The target is a bacterial protein of the nucleoside triphosphate pyrophosphohydrolase family, possibly a single domain of it.

Target sequence: MDLKQIQKRIFENKLTKGFNIDNVEKEFCFLMGEVSEAFDAYNKKQGTLGSELADIAIYLLGLSEMLGINLSEEIQKKILVNENREYVKVHGANVKK

Its site was a mostly helical surface, and work on it began from this 80-residue minibinder: SRERRNKRRYRAHRARAIDRVLAALYAGDRRRALRVVDDAARRGDRLVAAEGDDASSRSARRSLRFFFSWLRVFAKRFNN

In silico complex, binder last:
């Protein structure tokens, strides 16, 4: 299943369950809640970190669909931009031209 | 389990705080929103303290403080 299909599947589940589909600010807040839960799992060295990271991704993809953004396309564009960007060394650090 | 029940309780607490903060911000009352964050952070500390002072509780306190610190910045910058 590709990322666009996953994004739509996440949103359809929200519709079916009556979850938040229209309050973008609230969804940003929930996303940060999931980040804090993942940080807690990491600190406790629990075997659940993979599941917590999945929760973050699910919220991010759901948020993308709420905003009408194809995240897969945006990621692919950004990867190409980053790969083609020129950098110069300044005191051993790479700095964008 | 106790860990799973506590995770649910902390999640519910964050959700209530989010609703109250957003309600204040939508009403244009940033001072109230910041007060709501601070009050919710203190209640979060008390909620965790009721479970004791083991490593799990200390981690949960850090995680909730991380979230409310972020929420406070979010409220301060909401209209920017």
């Amino acid at each position: 299943m590709d990322l666009k299909q996953i994004q739509k599947r996440i949103f359809e589940n929200k519709l079916t369950k009556g979850f938040n589909i229209d309050n973008v600010e609230k969804e940003f807040c929930f996303l940060m809640g999931e980040v804090s839960e993942a940080f807690d799992a990491y600190n406790k060295k629990q075997g659940t970190l993979g599941s917590e990271l999945a929760d973050i991704a699910i919220y991010l993809l759901g948020l993308s669909e709420m905003l009408g953004i194809n995240l897969s396309e945006e990621i692919q564009k950004k990867i190409l931009v980053n790969e083609n960007r020129e950098y110069v060394k300044v005191h051993g650090a790479n700095v964008k031209k | 389990s106790r860990e799973r029940r506590n995770k649910r309780r902390y999640r519910a607490h964050r959700a209530r705080a989010i609703d109250r903060v957003l309600a204040a911000l939508y009403a244009g009352d940033r001072r109230r929103a910041l007060r709501v964050v601070d009050d919710a952070a203190r209640r979060g500390d008390r909620l965790v303290a009721a479970e004791g002072d083991d490593a799990s509780s200390r981690s949960a306190r850090r995680s909730l403080r991380f979230f409310f610190s972020w929420l406070r910045v979010f409220a301060k910058r909401f209209n920017n």

On the target, Cys29, Phe30, Met32 and Gly33 formed a nonpolar patch. Asn23, Glu25 and Lys26 lay to one side, and to the other lay an acidic region of Glu34, Glu37, Asp40, Glu52 and Asp55, bordered by Lys44 and Gln46. The binder faced this surface with its first and third helices. All structures and binding effects described here came from computation rather than experiment.

## Mutant 1: Phe74Ile

In the starting design, Phe74 of the binder's third helix rested against target Cys29. With isoleucine in its place, the mutant was predicted to bind far worse. No reliable arrangement of the complex emerged, so its contacts could not be read. Isoleucine is shorter and branches next to the backbone, and it may have been unable to cover the surface that the ring reached.

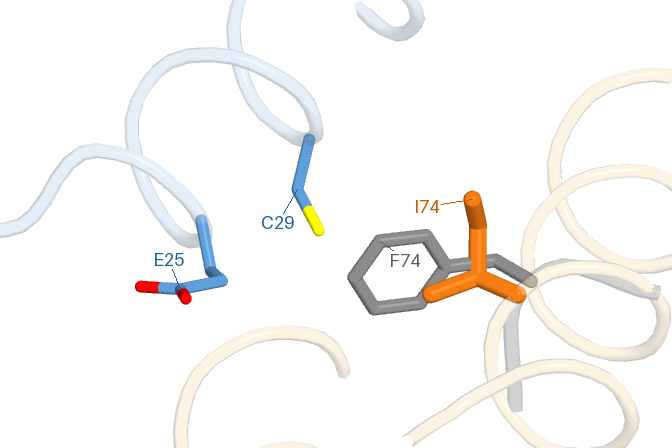
Phe74Ile overlaid on the earlier design's pose, with the old side chain gray, the new one orange, and target Glu25 and Cys29 blue. Only one of the repeated predictions is pictured each time, with dashes for its possible hydrogen bonds; only those that persist from model to model count as bonds in the text.

## Mutant 2: Phe74Leu

Phe74Leu exchanged the same ring over target Cys29 for a side chain that branches farther out. The modelled interaction got weaker than in the starting design. Leucine only grazed Cys29, and binder Ser63 lost its hydrogen bond to the backbone of target Ser36. Because leucine suits a helix well, lost reach or flat surface seemed a likelier cause than a damaged fold.

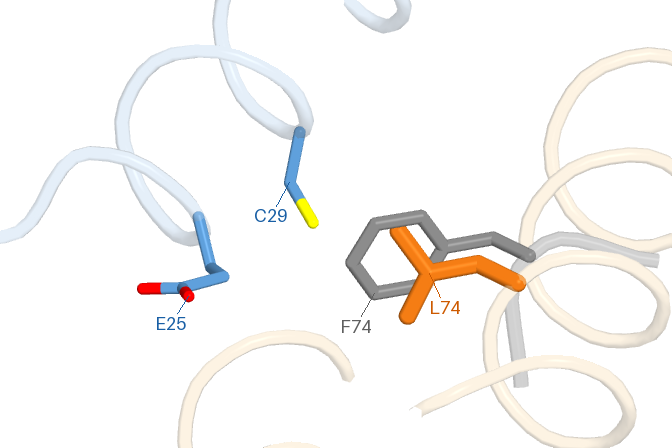
Phe74Leu beside target Glu25 and Cys29.

## Mutant 3: Ser56Pro

Ser56, in a binder loop, made only marginal contact with target Lys44. Replacing it with proline left predicted binding about the same. Proline's contact with Lys44 was equally faint, suggesting that this peripheral position tolerated a stiffer backbone without profiting from it. The starting design remained the running best.

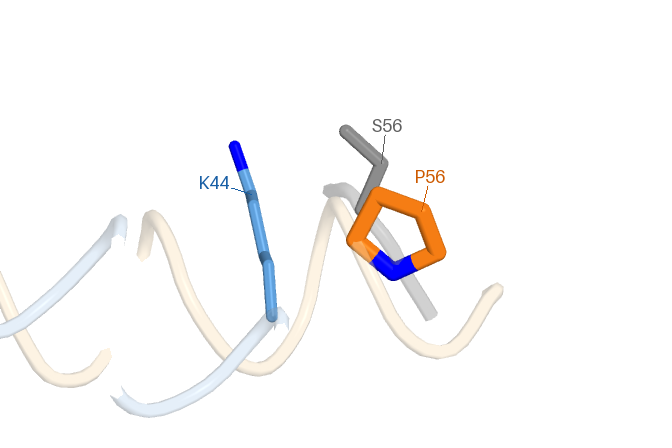
Ser56Pro near target Lys44.

## Mutant 4: Ser63Gly/Trp70Ser

This pair shrank two residues of the binder's third helix. Ser63 had hydrogen-bonded to the backbone of target Ser36 and leaned on Asp40, while binder Trp70 had covered target Cys29 and Met32. The combination was computed to be unfavorable, and the binder could not be placed with confidence. Taking the large indole off the nonpolar patch was a plausible cause, though the mutant did not separate the replacements.

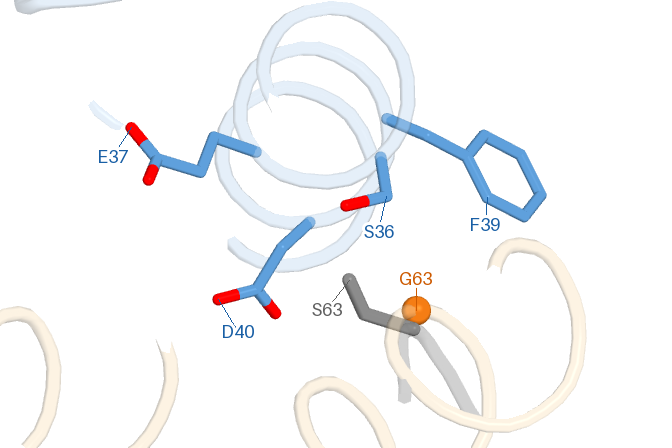
Ser63Gly with target Ser36, Glu37, Phe39 and Asp40.

## Mutant 5: Leu71Tyr

Leu71, also in the binder's third helix, just brushed target Cys29. Leu71Tyr was expected to hurt binding greatly. There was no trustworthy model of the complex to explain why, but a bulkier ring with a polar tip might have crowded the interface or disturbed packing between the binder's helices.

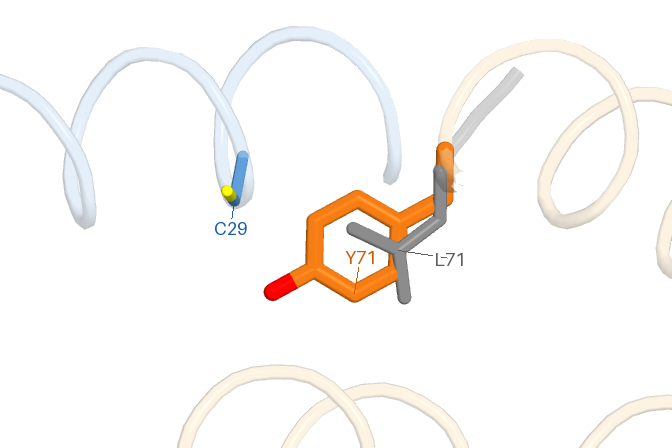
Leu71Tyr next to target Cys29.

## Mutant 6: Arg62Pro/Leu64Phe

At the beginning of the binder's third helix, Arg62 lightly touched target Phe39 and Asn43, and binder Leu64 had no lasting target contact. Arg62Pro/Leu64Phe was predicted to bind better and became the running best.

Pro62 only skimmed target Asn43 and Phe64 found no steady partner, so their own contacts did not explain the gain. Elsewhere, binder Arg11 settled against target Glu37 and binder Ser63 against target Ser36, while binder Ser59 let go of target Asp40 and Lys44. Proline often suits a helix's first turn and may have set the local backbone, but either replacement could have been responsible.

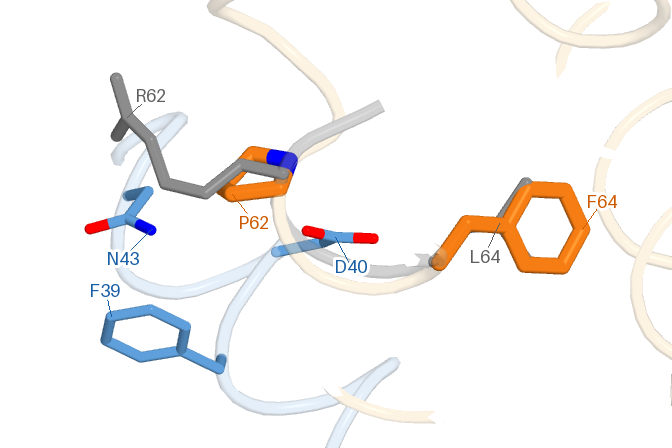
Arg62Pro/Leu64Phe with target Phe39, Asp40 and Asn43.

## Mutant 7: Phe74Val

In the new running best, binder Phe74 lay against target Glu25 and Cys29. Replacing it with valine made the modelled interaction much weaker. Valine kept no consistent contact with the target, and new packing of binder Lys7 on target Glu37 did not compensate. Isoleucine, leucine and valine had all fallen short, which pointed to a need for the ring's length and shape.

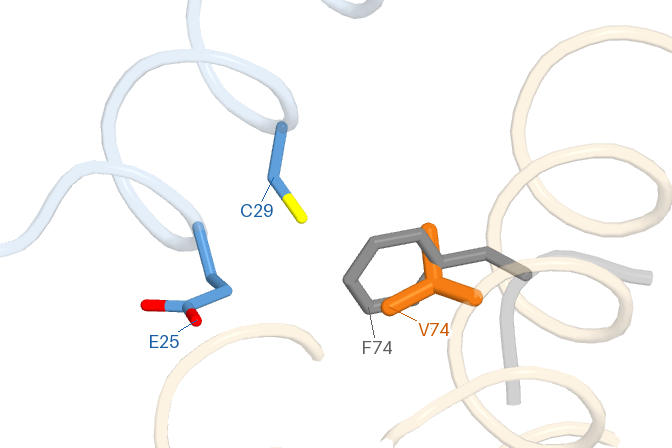
Phe74Val with target Glu25 and Cys29.

## Mutant 8: Phe67Leu/Phe78Leu

Leucine replaced both binder Phe67, which sat over target Met32 and Gly33 from the third helix, and binder Phe78, a loop residue against target Glu25. This was computed to be strongly unfavorable, and no dependable binding mode was found. Glycine leaves an open spot on a helix that a flat ring can cover, so the loss at position 67 may have mattered, although neither replacement was tested alone.

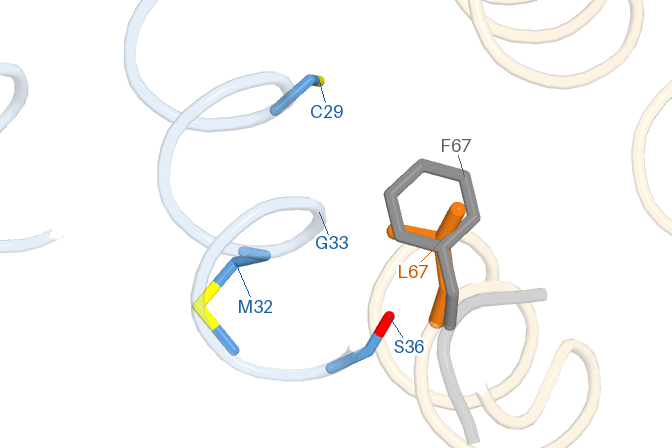
Phe67Leu with target Cys29, Met32, Gly33 and Ser36.

## Mutant 9: Lys7Ile/Ser63Glu

Lys7, in the binder's first helix, formed a salt bridge with target Glu52. Binder Ser63 touched target Ser36 and Asp40, hydrogen-bonding to the latter. Lys7Ile/Ser63Glu was predicted to bind far worse. Ile7 made no stable contact, while Glu63 still packed on the same neighbors but put a negative charge beside Asp40. Both replacements made the binder less positive opposite an acidic surface, and both probably contributed.

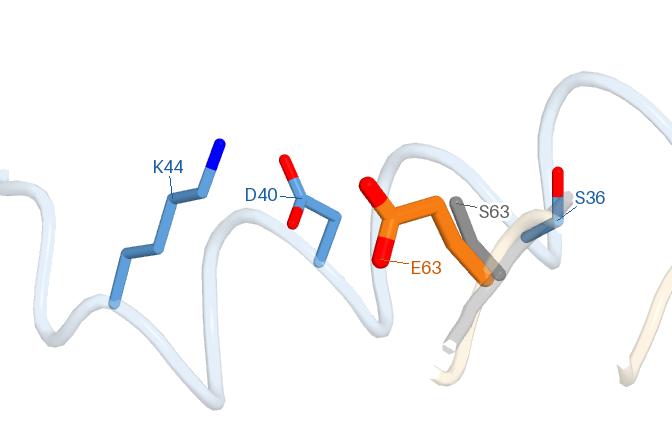
Ser63Glu with target Ser36, Asp40 and Lys44.

## Mutant 10: Tyr10Arg

Tyr10, in the binder's first helix, had no persistent contact with the target. With arginine there, the modelled interaction got stronger, and Tyr10Arg joined the running best. Arg10 formed a salt bridge with target Glu37, which binder Arg11 released. New bridges also linked binder Lys7 to target Asp55 and binder Arg14 to target Glu34. The added charge apparently let the helix's basic residues spread more widely over the acidic region.

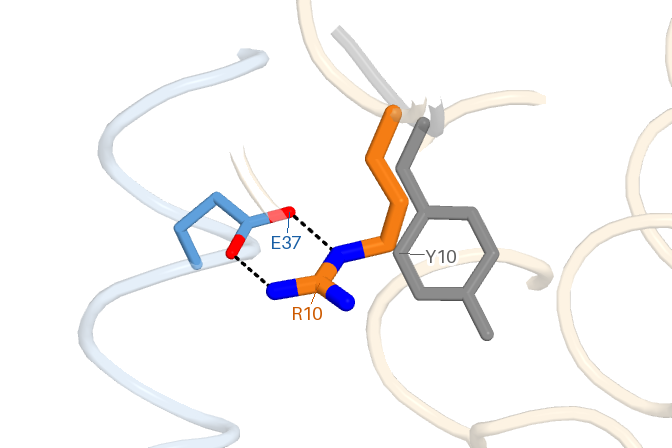
Tyr10Arg and target Glu37.

## Mutant 11: Arg11Asn/Leu71Trp

Arg11 in the binder's first helix now paired with target Glu34 and Asp55, while binder Leu71 still scarcely met target Cys29. Arg11Asn/Leu71Trp was expected to hurt severely, and the binder's position on the target became uncertain. Short, neutral asparagine cannot form salt bridges, and tryptophan, like tyrosine earlier, may have been too bulky at position 71. Their shares of the loss were unknown.

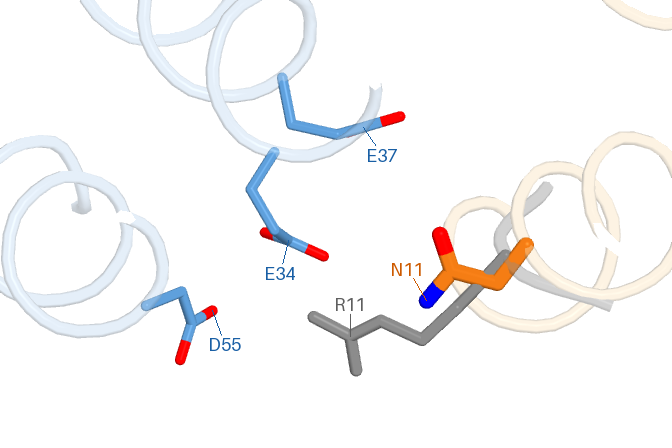
Arg11Asn with target Glu34, Glu37 and Asp55.

## Mutant 12: Arg61Asp

Binder Arg61, in the loop before the third helix, sat near the like charge of target Lys44. Reversing its charge with aspartate was computed to be unfavorable. Asp61 met a like charge of its own in target Asp40. Binder Arg10 switched from target Glu37 to Asp40, and the bridges recently gained by binder Lys7 and Arg14 disappeared. The region's overall acidity seemed to matter more than the nearby lysine.

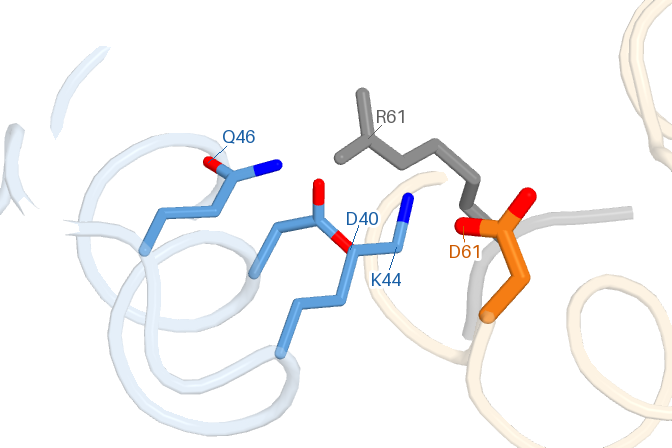
Arg61Asp with target Asp40, Lys44 and Gln46.

## Mutant 13: Ala15Gln/Tyr26Trp

Both replacements fell in the binder's first helix. Ala15 had made glancing contact with target Phe30, and binder Tyr26 had hydrogen-bonded to target Asn23 and Glu25. The mutant was predicted to bind much worse and gave no credible pose. Tryptophan lacks the hydroxyl that probably made those bonds, and glutamine may not have fitted beside Phe30, but neither explanation was isolated.

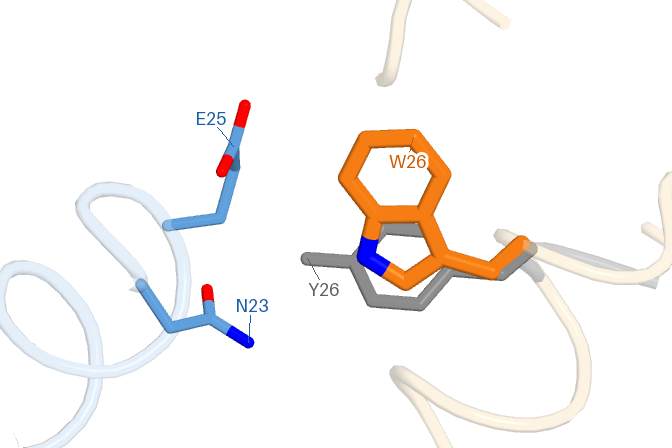
Tyr26Trp with target Asn23 and Glu25.

## Mutant 14: Ser63Gly

Ser63Gly, this time alone, removed the binder side chain that touched target Ser36 and hydrogen-bonded to Asp40. The replacement was computed to be favorable and was carried into the running best.

Gly63 bonded to target Asp40 through its backbone. Binder Arg61 gained a salt bridge to target Glu37 and binder Glu3 a hydrogen bond to target Gln46, although binder Phe66 came away from target Met32. Removing the side chain may have let the start of the helix approach more closely. In hindsight, Trp70Ser was the likelier source of the loss in mutant 4, though that background differed.

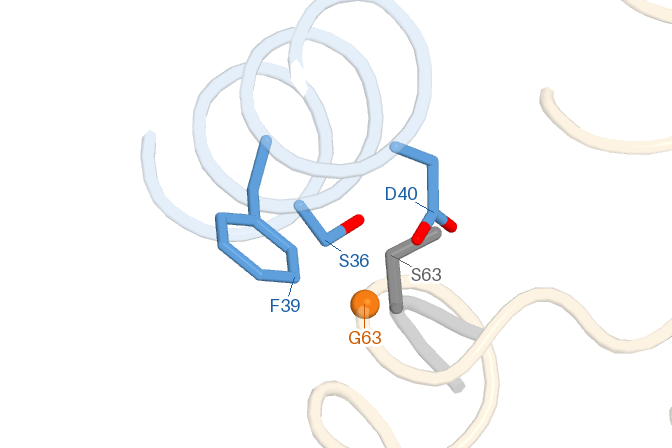
Ser63Gly with target Ser36, Phe39 and Asp40.

## Mutant 15: Arg10Gln

Arg10Gln put a neutral polar side chain where binder Arg10 had bridged to target Glu37. The modelled interaction weakened. Gln10 held no regular target contact, and binder Arg11 returned to Glu37 at the expense of target Glu34, while binder Lys7 lost target Asp55. This suggested that the earlier gain at position 10 had depended on arginine's charge, beyond the mere removal of tyrosine.

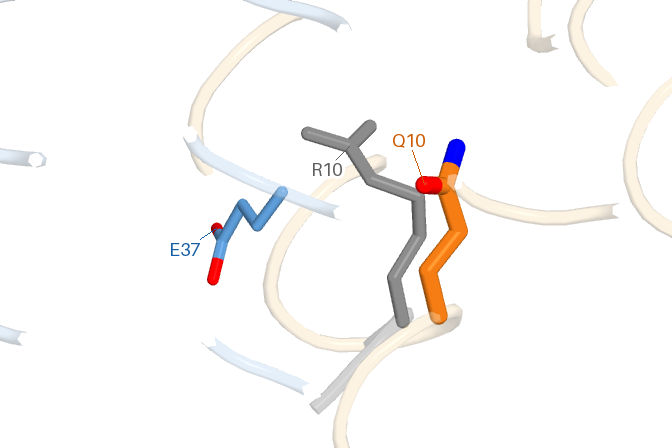
Arg10Gln and target Glu37.

## Mutant 16: Pro62Asn

Binder Pro62 lay at the fringe of target Phe39, Asp40 and Asn43. Replacing it with asparagine was expected to hurt a great deal. Asn62 did not steadily engage the target, and neighboring binder Arg61 lost its salt bridges to target Glu37 and Asp40. Proline's value was therefore probably structural, with its rigid ring holding the junction of loop and helix so that adjacent residues could reach the target.

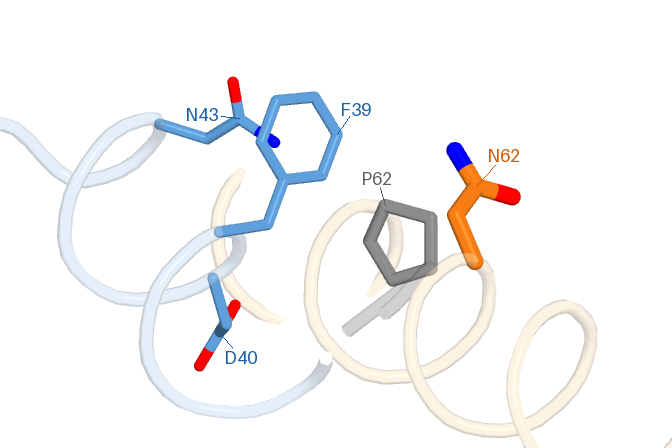
Pro62Asn with target Phe39, Asp40 and Asn43.

## Mutant 17: Arg14Trp/Leu22Phe

In the binder's first helix, Arg14 lay across target Gly33 and Glu37 and formed salt bridges with Glu34 and Glu37. Binder Leu22 rested on target Glu25 and Lys26. Arg14Trp/Leu22Phe was predicted to bind worse.

Trp14 packed against target Phe30, Gly33 and Glu34, and binder Phe22 added target Cys29 to its contacts. However, the bridges at position 14 were gone, and target Glu25 lost its hydrogen bond with binder Tyr26 and its packing with binder Phe74. The extra aromatic surface apparently did not repay the lost charge and unsettled neighbors, though the blame could not be divided.

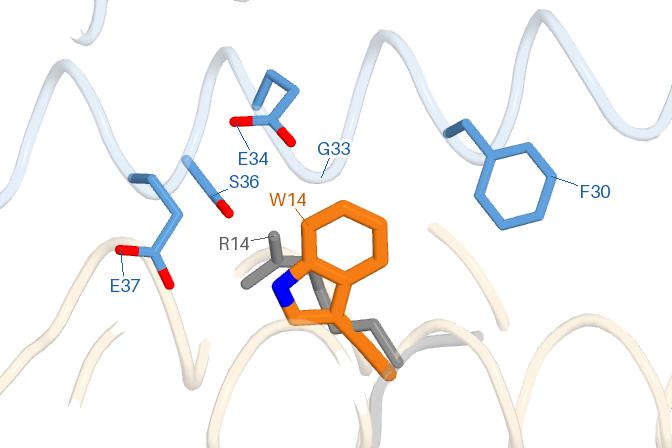
Arg14Trp with target Phe30, Gly33, Glu34, Ser36 and Glu37.

## The final design and what the target favors

The best design overall was mutant 14, which carried Tyr10Arg/Arg62Pro/Ser63Gly/Leu64Phe. It was predicted to bind far better than the start, with a confidently modelled interface.

Final sequence: SRERRNKRRRRAHRARAIDRVLAALYAGDRRRALRVVDDAARRGDRLVAAEGDDASSRSARPGFRFFFSWLRVFAKRFNN

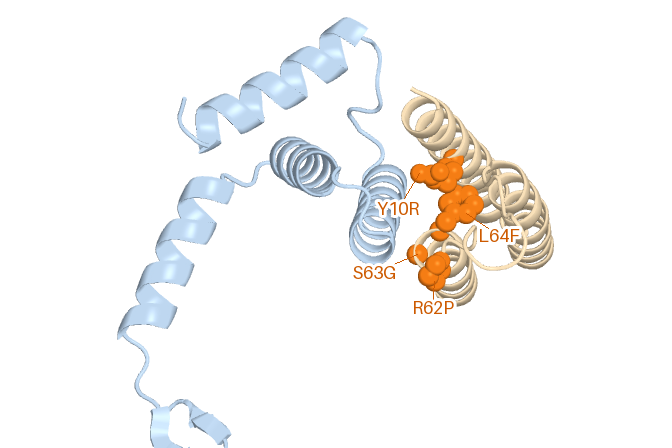
The final complex, with the target pale blue, the binder pale orange, and side chains that differ from the start as orange spheres.

Opposite the target's acidic region, the predictions favored long, positive side chains at binder Lys7, Arg10, Arg11, Arg14 and Arg61. Single replacements supported this at positions 10 and 61, while the rest depended on paired mutants.

Over target Glu25, Cys29, Met32 and Gly33, they favored keeping the binder's aromatic Phe67, Trp70, Phe74 and Phe78, with the clearest evidence for Phe74. Nearby, binder Ile18 and Leu22 supplied packing, Asp19 paired with target Lys26, and binder Tyr26 hydrogen-bonded to target Asn23 and Glu25, though none of these was varied alone.

Near target Asp40, the models preferred binder Pro62 followed by Gly63, with the backbones of Gly63 and Phe64 making the hydrogen bonds. On the binder, they argued against acidic residues at 61 and probably 63, large aromatics at 71, smaller aliphatics at 74, and giving up Pro62, however little it touched.